Scientist: The target is an acyltransferase from Candidatus Lokiarchaeota archaeon, possibly a single domain of it, and the binder is a 72-residue minibinder. Here are the two chains.

Target sequence: MKIGNNCHISQKAIPDPLLPELIEFEDGSGCGIGVKLLTHNAMNIQHGSFSFGPIKIGKNARIGAYSVVLPGVTIGEGSIIGANSLVSEDIPPFSIAFGSPAKVVRELTEDEKKMVNKDY

Starting binder sequence: MSKFLERLREEYGFDDDEFELFQLIAELIDDPEEAAIKIADFYAIFQGEEDDDEVEELMERFVRAAEEEANQ

Predicted complex (target, then binder):
Amino acid sequence: MKIGNNCHISQKAIPDPLLPELIEFEDGSGCGIGVKLLTHNAMNIQHGSFSFGPIKIGKNARIGAYSVVLPGVTIGEGSIIGANSLVSEDIPPFSIAFGSPAKVVRELTEDEKKMVNKDY
Amino acid sequence: MSKFLERLREEYGFDDDEFELFQLIAELIDDPEEAAIKIADFYAIFQGEEDDDEVEELMERFVRAAEEEANQ
């Protein structure tokens, strides 16, 4: 994995063991307990379908506990993914998203941006 | 639903933006346990809590608050 400065990655996170070099955490980004970061589809094979793709977790972005991030997903700067989400598409910056599949619920407020950045 | 959030606000000191987000989560997520887990995890992120054991404890406490209201 490529890990920037001041990242907050749970020891209980589960990066894909086959292609961990395709996972990048930019500065200040992180993920919580039980987050799975999948760079290939072999662990989720449905009748022989394979896909590979990098995962990029943008600056100060956070992935909530127990979420799954699919191959090829970029999570934009400052965005927060709620717990128990399936992230199957790119998430724009400064957004709150959750669900299965994850959808943007709203943008961060100025105070929320401050709270996320306060720890860095 | 909103009663458990009011109690948690008093105990944990949610600001207005946090409370509004947590109310939205409680409205969008039908399962009270799932909503409580999301709310606790967001709260931990906003507080900068990085200790996994502390985050799990918050989740357990928020889930219990939601279950108590649901069982009334």

What does the site look like?

Colleague: Everything here, structures and outcomes alike, comes from computation; nothing is measured at the bench. The middle of the target site is nonpolar: I80, I96, F98 and V105, with A83 and G82 alongside. Around it lie polar and charged residues: H8, S10, K12, R62, N84 and E112.

In the starting model, the binder's helix 2 lays L21, L24, I25 and L28 over I96, V105 and F98. Helix 3 places F42 against I80, G82, I96 and F98, with I45 and F46 nearby. K38 and D41 use their side chains to hydrogen-bond the target backbone at A83 and A65. Towards helix 4, E50 and D52 hydrogen-bond H8 and S10, while E56 forms a salt bridge with K12. This design is the first incumbent.

Scientist: The first variant is D17S + K38R, on helices 2 and 3. How does it fare?

Colleague: It is predicted to be strongly damaging, so the incumbent stays. D17 hydrogen-bonds T109 but sits near the like-charged D111; K38 lies over A83 and F98. The variant gives no reliable placement, so its new contacts can't be read. Arginine keeps lysine's positive charge but is bulkier, which may suit the space by A83 poorly. The pair doesn't show which swap matters.

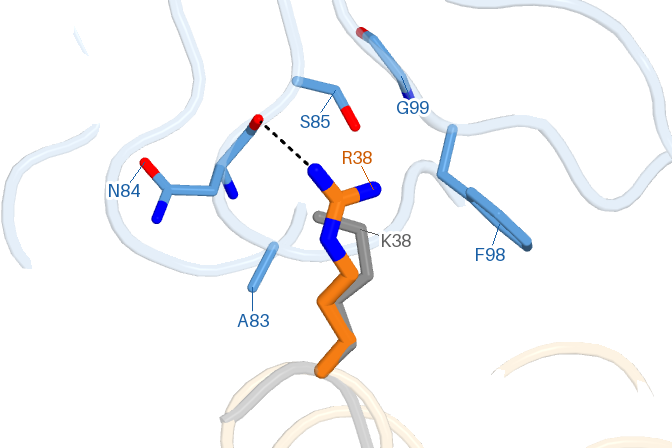
Close-up of K38R, with the old side chain in gray, the new one in orange and target residues A83, N84, S85, F98 and G99 in blue. Throughout, dashed lines are the polar contacts of just the one model drawn; the discussion ignores those that don't recur across predictions.

Scientist: Next, I37F + D52N + E56D, on the same incumbent?

Colleague: This one is predicted to bind far worse, and it is set aside. I37 has only slight contact with A83 and N84. D52 hydrogen-bonds S10 and touches I33, and E56 pairs with K12. Again the variant has no dependable pose. Aspartate keeps the charge of E56 on a shorter side chain, so a weaker hold on K12 is one possible reason, but three swaps came together.

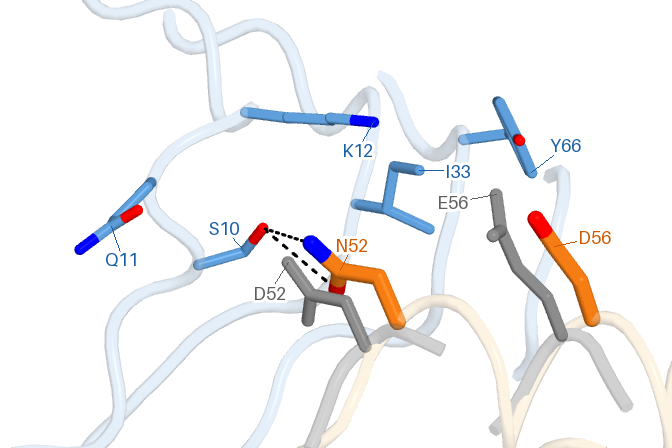
Close-up of D52N and E56D, with target residues S10, Q11, K12, I33 and Y66.

Scientist: And I25V + K38I + D41N, across helices 2 and 3?

Colleague: The modelled interaction gets stronger, and this variant becomes the incumbent. V25 stays on F98. I38 gives up lysine's hydrogen bond to the A83 backbone and its contact with F98, but still rests on A83. N41 keeps the side-chain hydrogen bond to the A65 backbone without aspartate's charge. Elsewhere, E50 gains a salt bridge with R62, F46 reaches I96, and D17 loses both its bond to T109 and its closeness to D111. A nonpolar side chain may simply suit A83 better, though the gain belongs to the trio.

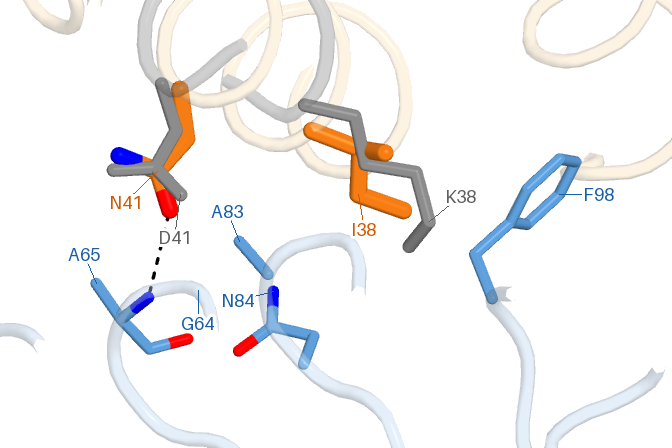
Close-up of K38I and D41N, with target residues G64, A65, A83, N84 and F98.

Scientist: On that new incumbent, what about I29E + F46Q?

Colleague: It is predicted to be strongly damaging, so nothing carries forward. I29 sits in a loop against F98, and F46 covers I80 and I96. The variant can't be placed with confidence. Both swaps put polar groups where the target is nonpolar, a likely reason for the loss, although neither is tested alone.

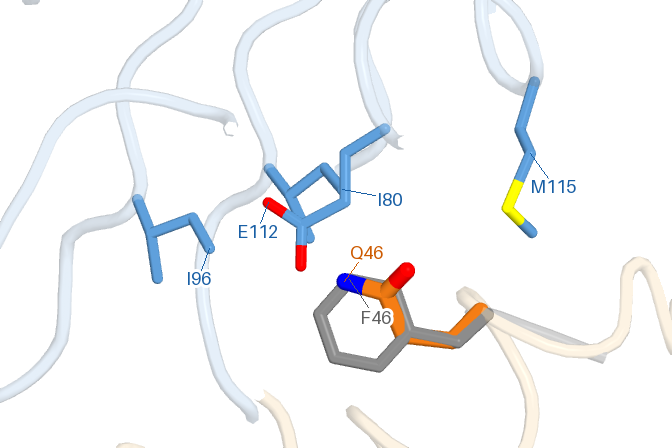
Close-up of F46Q, laid onto the earlier design's pose, with target residues I80, I96, E112 and M115.

Scientist: L28I + F46L, then?

Colleague: It is predicted to be tolerated, with hardly any change, and the incumbent is kept. I28 still touches F98. L46 holds on to I80, loses I96 and touches E112. Both swaps keep the side chains nonpolar, which probably explains why so little changes.

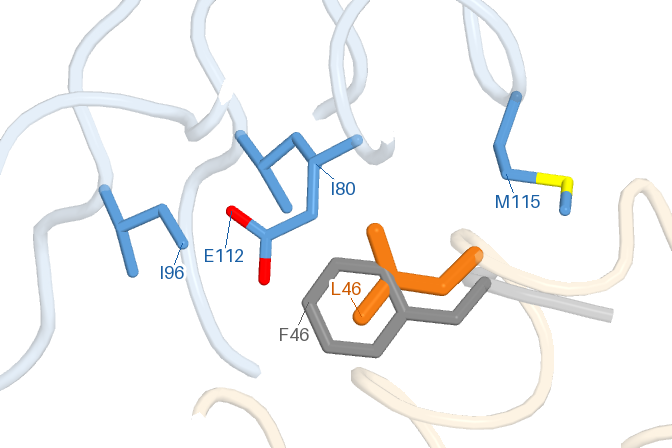
Close-up of F46L, with target residues I80, I96, E112 and M115.

Scientist: What happens with I29W + I38M + F42W?

Colleague: The prediction is far weaker binding, and the incumbent stands. I29 lies on F98, I38 on A83, and F42 on I80, G82, I96 and F98. No trustworthy pose emerges for the variant. Tryptophan is nonpolar and aromatic like phenylalanine but larger, so crowding at 42 is plausible; the other two swaps could contribute as much.

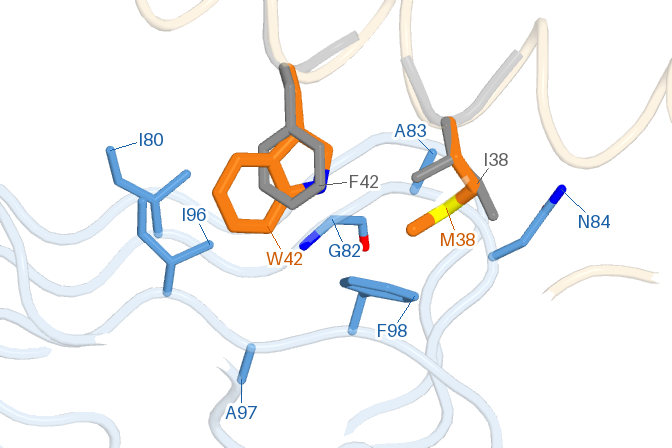
Close-up of I38M and F42W, laid onto the earlier design's pose, with target residues I80, G82, A83, N84, I96, A97 and F98.

Scientist: Now E34D + I38F + E50D?

Colleague: This is predicted to be strongly damaging, so it is dropped. Here the model does show contacts. F38 touches A83, N84 and F98, more than I38 did. D50 hydrogen-bonds H8 but loses the salt bridge with R62, D34 loses E34's slight contact with N84, and F46 lets go of I96. Those losses look modest beside so large a drop, so the contacts don't fully explain it.

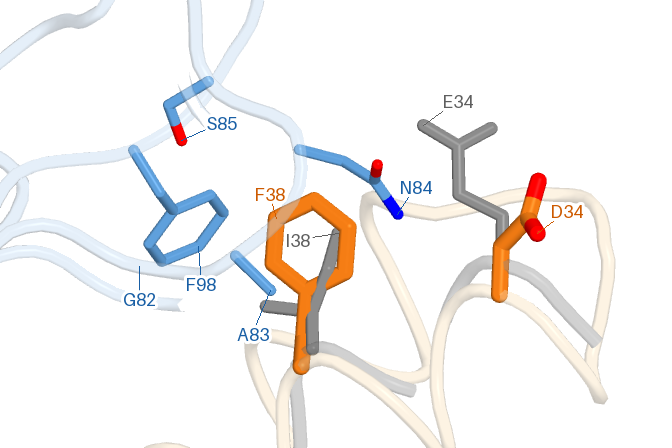
Close-up of E34D and I38F, with target residues G82, A83, N84, S85 and F98.

Scientist: How about L21V + F42Q?

Colleague: It is predicted to bind far worse, and the incumbent remains. L21 covers I96, and F42 spans I80, G82, I96 and F98. The variant has no pose worth reading. Q42 would bring a polar group to a nonpolar patch, a reasonable suspect, but V21 also trims a contact residue.

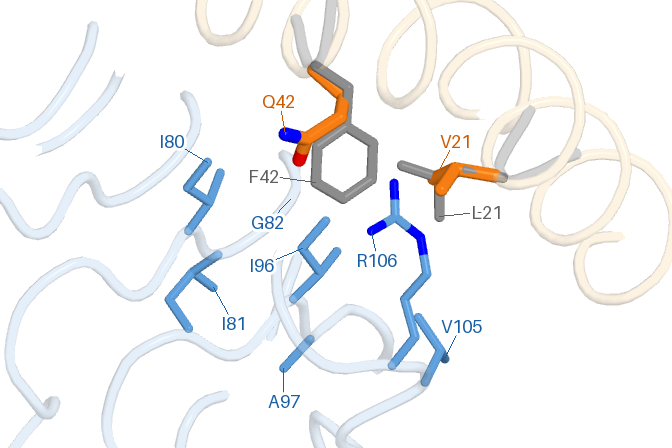
Close-up of L21V and F42Q, laid onto the earlier design's pose, with target residues I80, I81, G82, I96, A97, V105 and R106.

Scientist: E34Y + E50D + D52S?

Colleague: The modelled interaction gets much weaker, so the incumbent doesn't change. Y34 makes the same slight contact with N84 as E34. D50 keeps H8 and the salt bridge with R62. The visible loss is at 52, where aspartate's hydrogen bond to S10 and its contact with I33 give way to a faint touch on S10. Serine is smaller and uncharged, which may be why, though the swaps aren't separated.

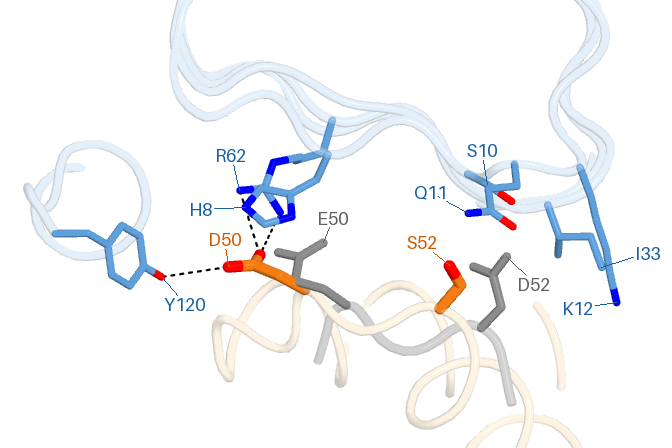
Close-up of E50D and D52S, with target residues H8, S10, Q11, K12, I33, R62 and Y120.

Scientist: D17W + I38W + D52L, still on the same incumbent?

Colleague: It is predicted to be strongly damaging and goes no further. D17 touches T109, I38 rests on A83, and D52 bonds S10. The variant's placement is too uncertain to interpret. Leucine's side chain can't hydrogen-bond S10, which may contribute alongside the two bulky tryptophans.

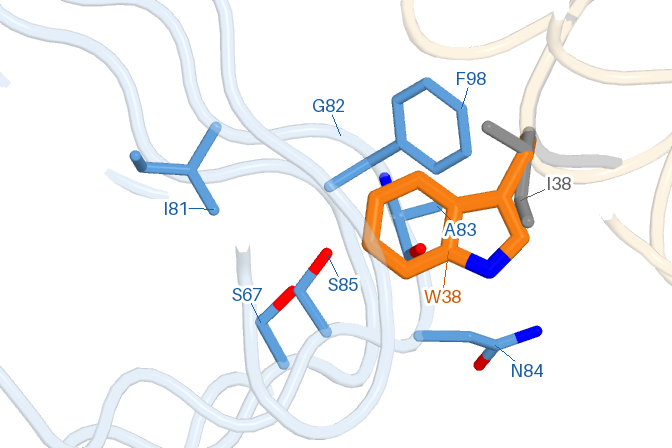
Close-up of I38W, laid onto the earlier design's pose, with target residues S67, I81, G82, A83, N84, S85 and F98.

Scientist: What of D17P + I29L?

Colleague: It is predicted to be tolerated, about level with the incumbent, which is retained. P17 stays on T109 and its backbone hydrogen-bonds R106. L29 loses I29's contact with F98. The new bond may offset that loss, and the contact at 17 evidently doesn't require aspartate's charge.

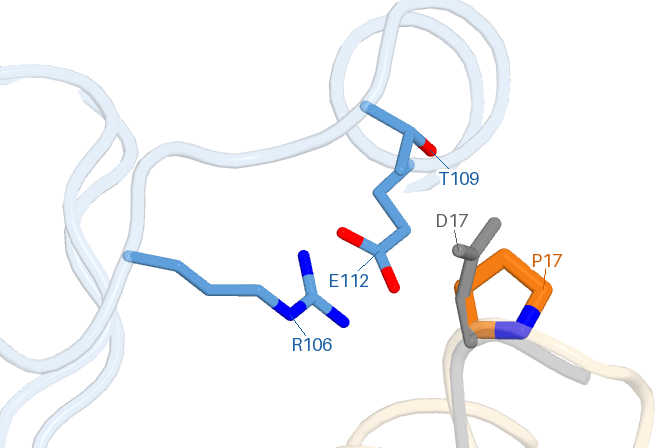
Close-up of D17P, with target residues R106, T109 and E112.

Scientist: And E18K + L28R, both on helix 2?

Colleague: This variant is predicted to be advantageous and takes over as the incumbent. E18 had no steady contact; K18 now sits against E112 and forms a salt bridge with it. R28 keeps leucine's place on F98. L24 also gains F98, and E50 gains a salt bridge with K118. Opposite charges at K18 and E112 are the likeliest source of the gain, but L28R can't be ruled out.

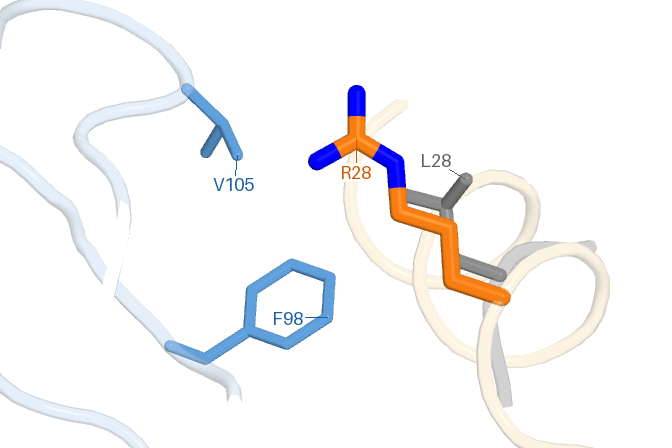
Close-up of L28R, with target residues F98 and V105.

Scientist: On this incumbent, M1P + L24I?

Colleague: It is predicted to bind better, so it becomes the incumbent. Position 1 touches nothing before or after. I24 stays on F98 but gives up V105, and E50 loses its salt bridge with K118. With contacts lost and none gained, the interface doesn't explain the improvement.

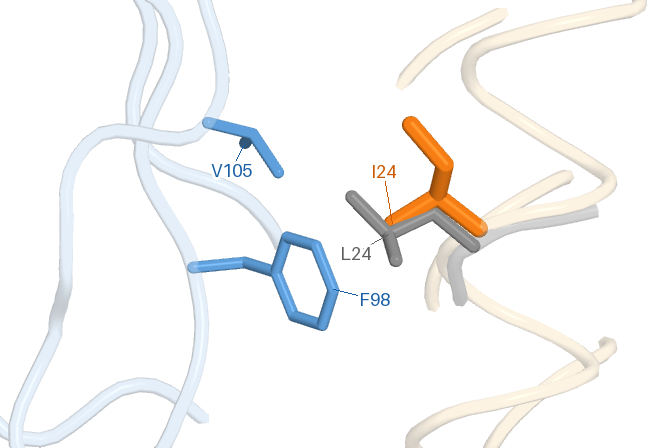
Close-up of L24I, with target residues F98 and V105.

Scientist: Then R28H + E34W + E50G?

Colleague: It is predicted to bind worse, a plain loss, and the incumbent holds. H28 still touches F98. W34 swaps E34's hydrogen bond to N84 for contact with Y66 and N84. G50 loses everything E50 had: the hydrogen bond to H8 and the salt bridge with R62. Glycine has no side chain to replace them, which probably matters, though the other swaps may add to it.

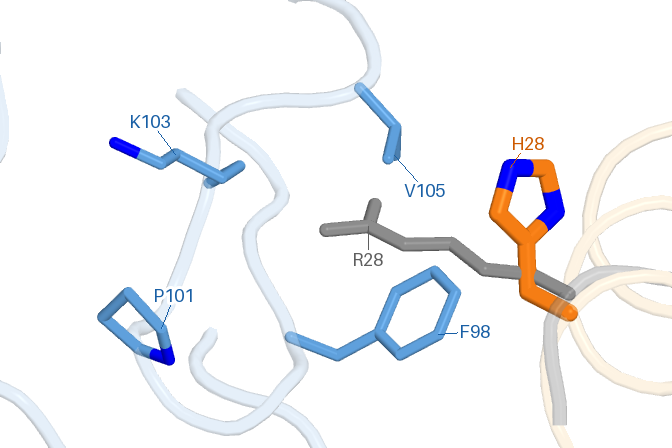
Close-up of R28H, with target residues F98, P101, K103 and V105.

Scientist: E34S + F42N?

Colleague: It is predicted to be strongly damaging, and the incumbent stays. N42 only grazes I80, G82 and I96 and loses F98, while S34 loses the hydrogen bond to N84. I24 also leaves F98. I38 gains F98, F46 gains L108 and M59 gains A65, without rescuing the prediction. A smaller, polar side chain in the nonpolar centre is a likely cause, with S34 a possible partner.

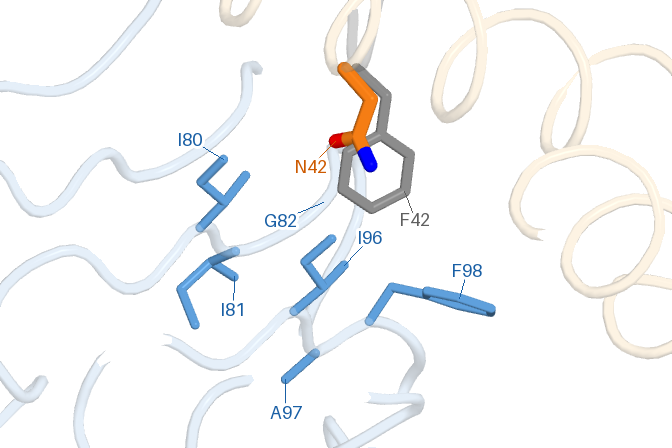
Close-up of F42N, with target residues I80, I81, G82, I96, A97 and F98.

Scientist: And V25Y + R28I + I37F?

Colleague: The modelled interaction gets far weaker, so this variant is rejected. Y25 remains on F98, I28 loses it, and F37 touches Y66 and A83. F46 also loses I96. The contacts don't single out a culprit.

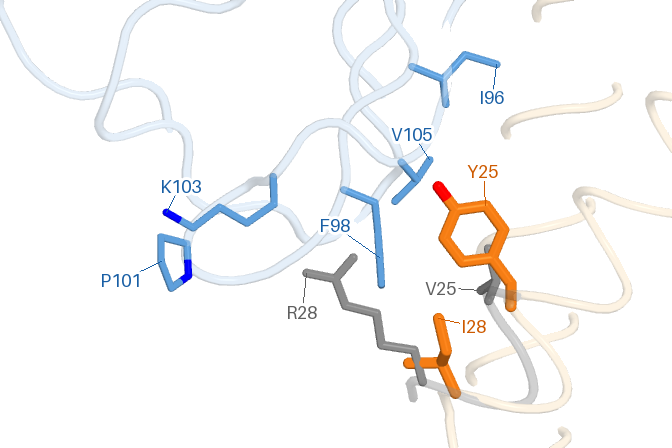
Close-up of V25Y and R28I, with target residues I96, F98, P101, K103 and V105.

Scientist: So which design is the overall best?

Colleague: The incumbent from M1P + L24I. Compared with the start, it carries M1P, E18K, L24I, I25V, L28R, K38I and D41N, and is predicted to bind far better.

Final binder sequence: PSKFLERLREEYGFDDDKFELFQIVAERIDDPEEAAIIIANFYAIFQGEEDDDEVEELMERFVRAAEEEANQ

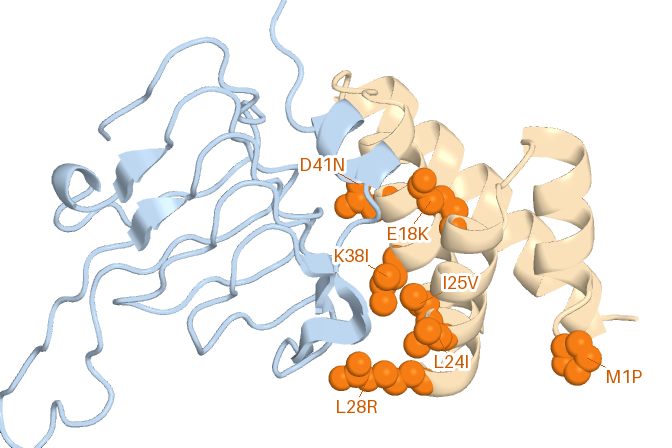
The whole final complex, with the target in pale blue, the binder in pale orange and the side chains that differ from the start as orange spheres.

Scientist: What does this target want from a binder?

Colleague: The predictions favor a nonpolar core with well-placed polar and charged contacts around it. At the centre, keep F42 on I80, G82, I96 and F98: tryptophan, glutamine and asparagine all appear in strongly damaging variants. Position 46 accepts phenylalanine or leucine, while glutamine appears in a damaging pair. L21, I24 and V25 supply aliphatic cover over I96 and F98. At 38, isoleucine beside A83 is favored; arginine, methionine, phenylalanine and tryptophan all come in losing combinations.

Around that core, keep polar side chains that have a partner: N41 for the A65 backbone, D52 for S10, E56 for K12, and E50 for H8 and R62. K18 opposite E112 is the clearest charge match. E34 can bond N84, and every replacement there sits in a losing variant. Positions 17 and 28 are more permissive, but not to everything.

Avoid polar swaps in the nonpolar centre, oversized side chains near A83, and the loss of partnered polar groups. Most of these swaps were made together, so treat each single-position lesson as a lead rather than a proven rule.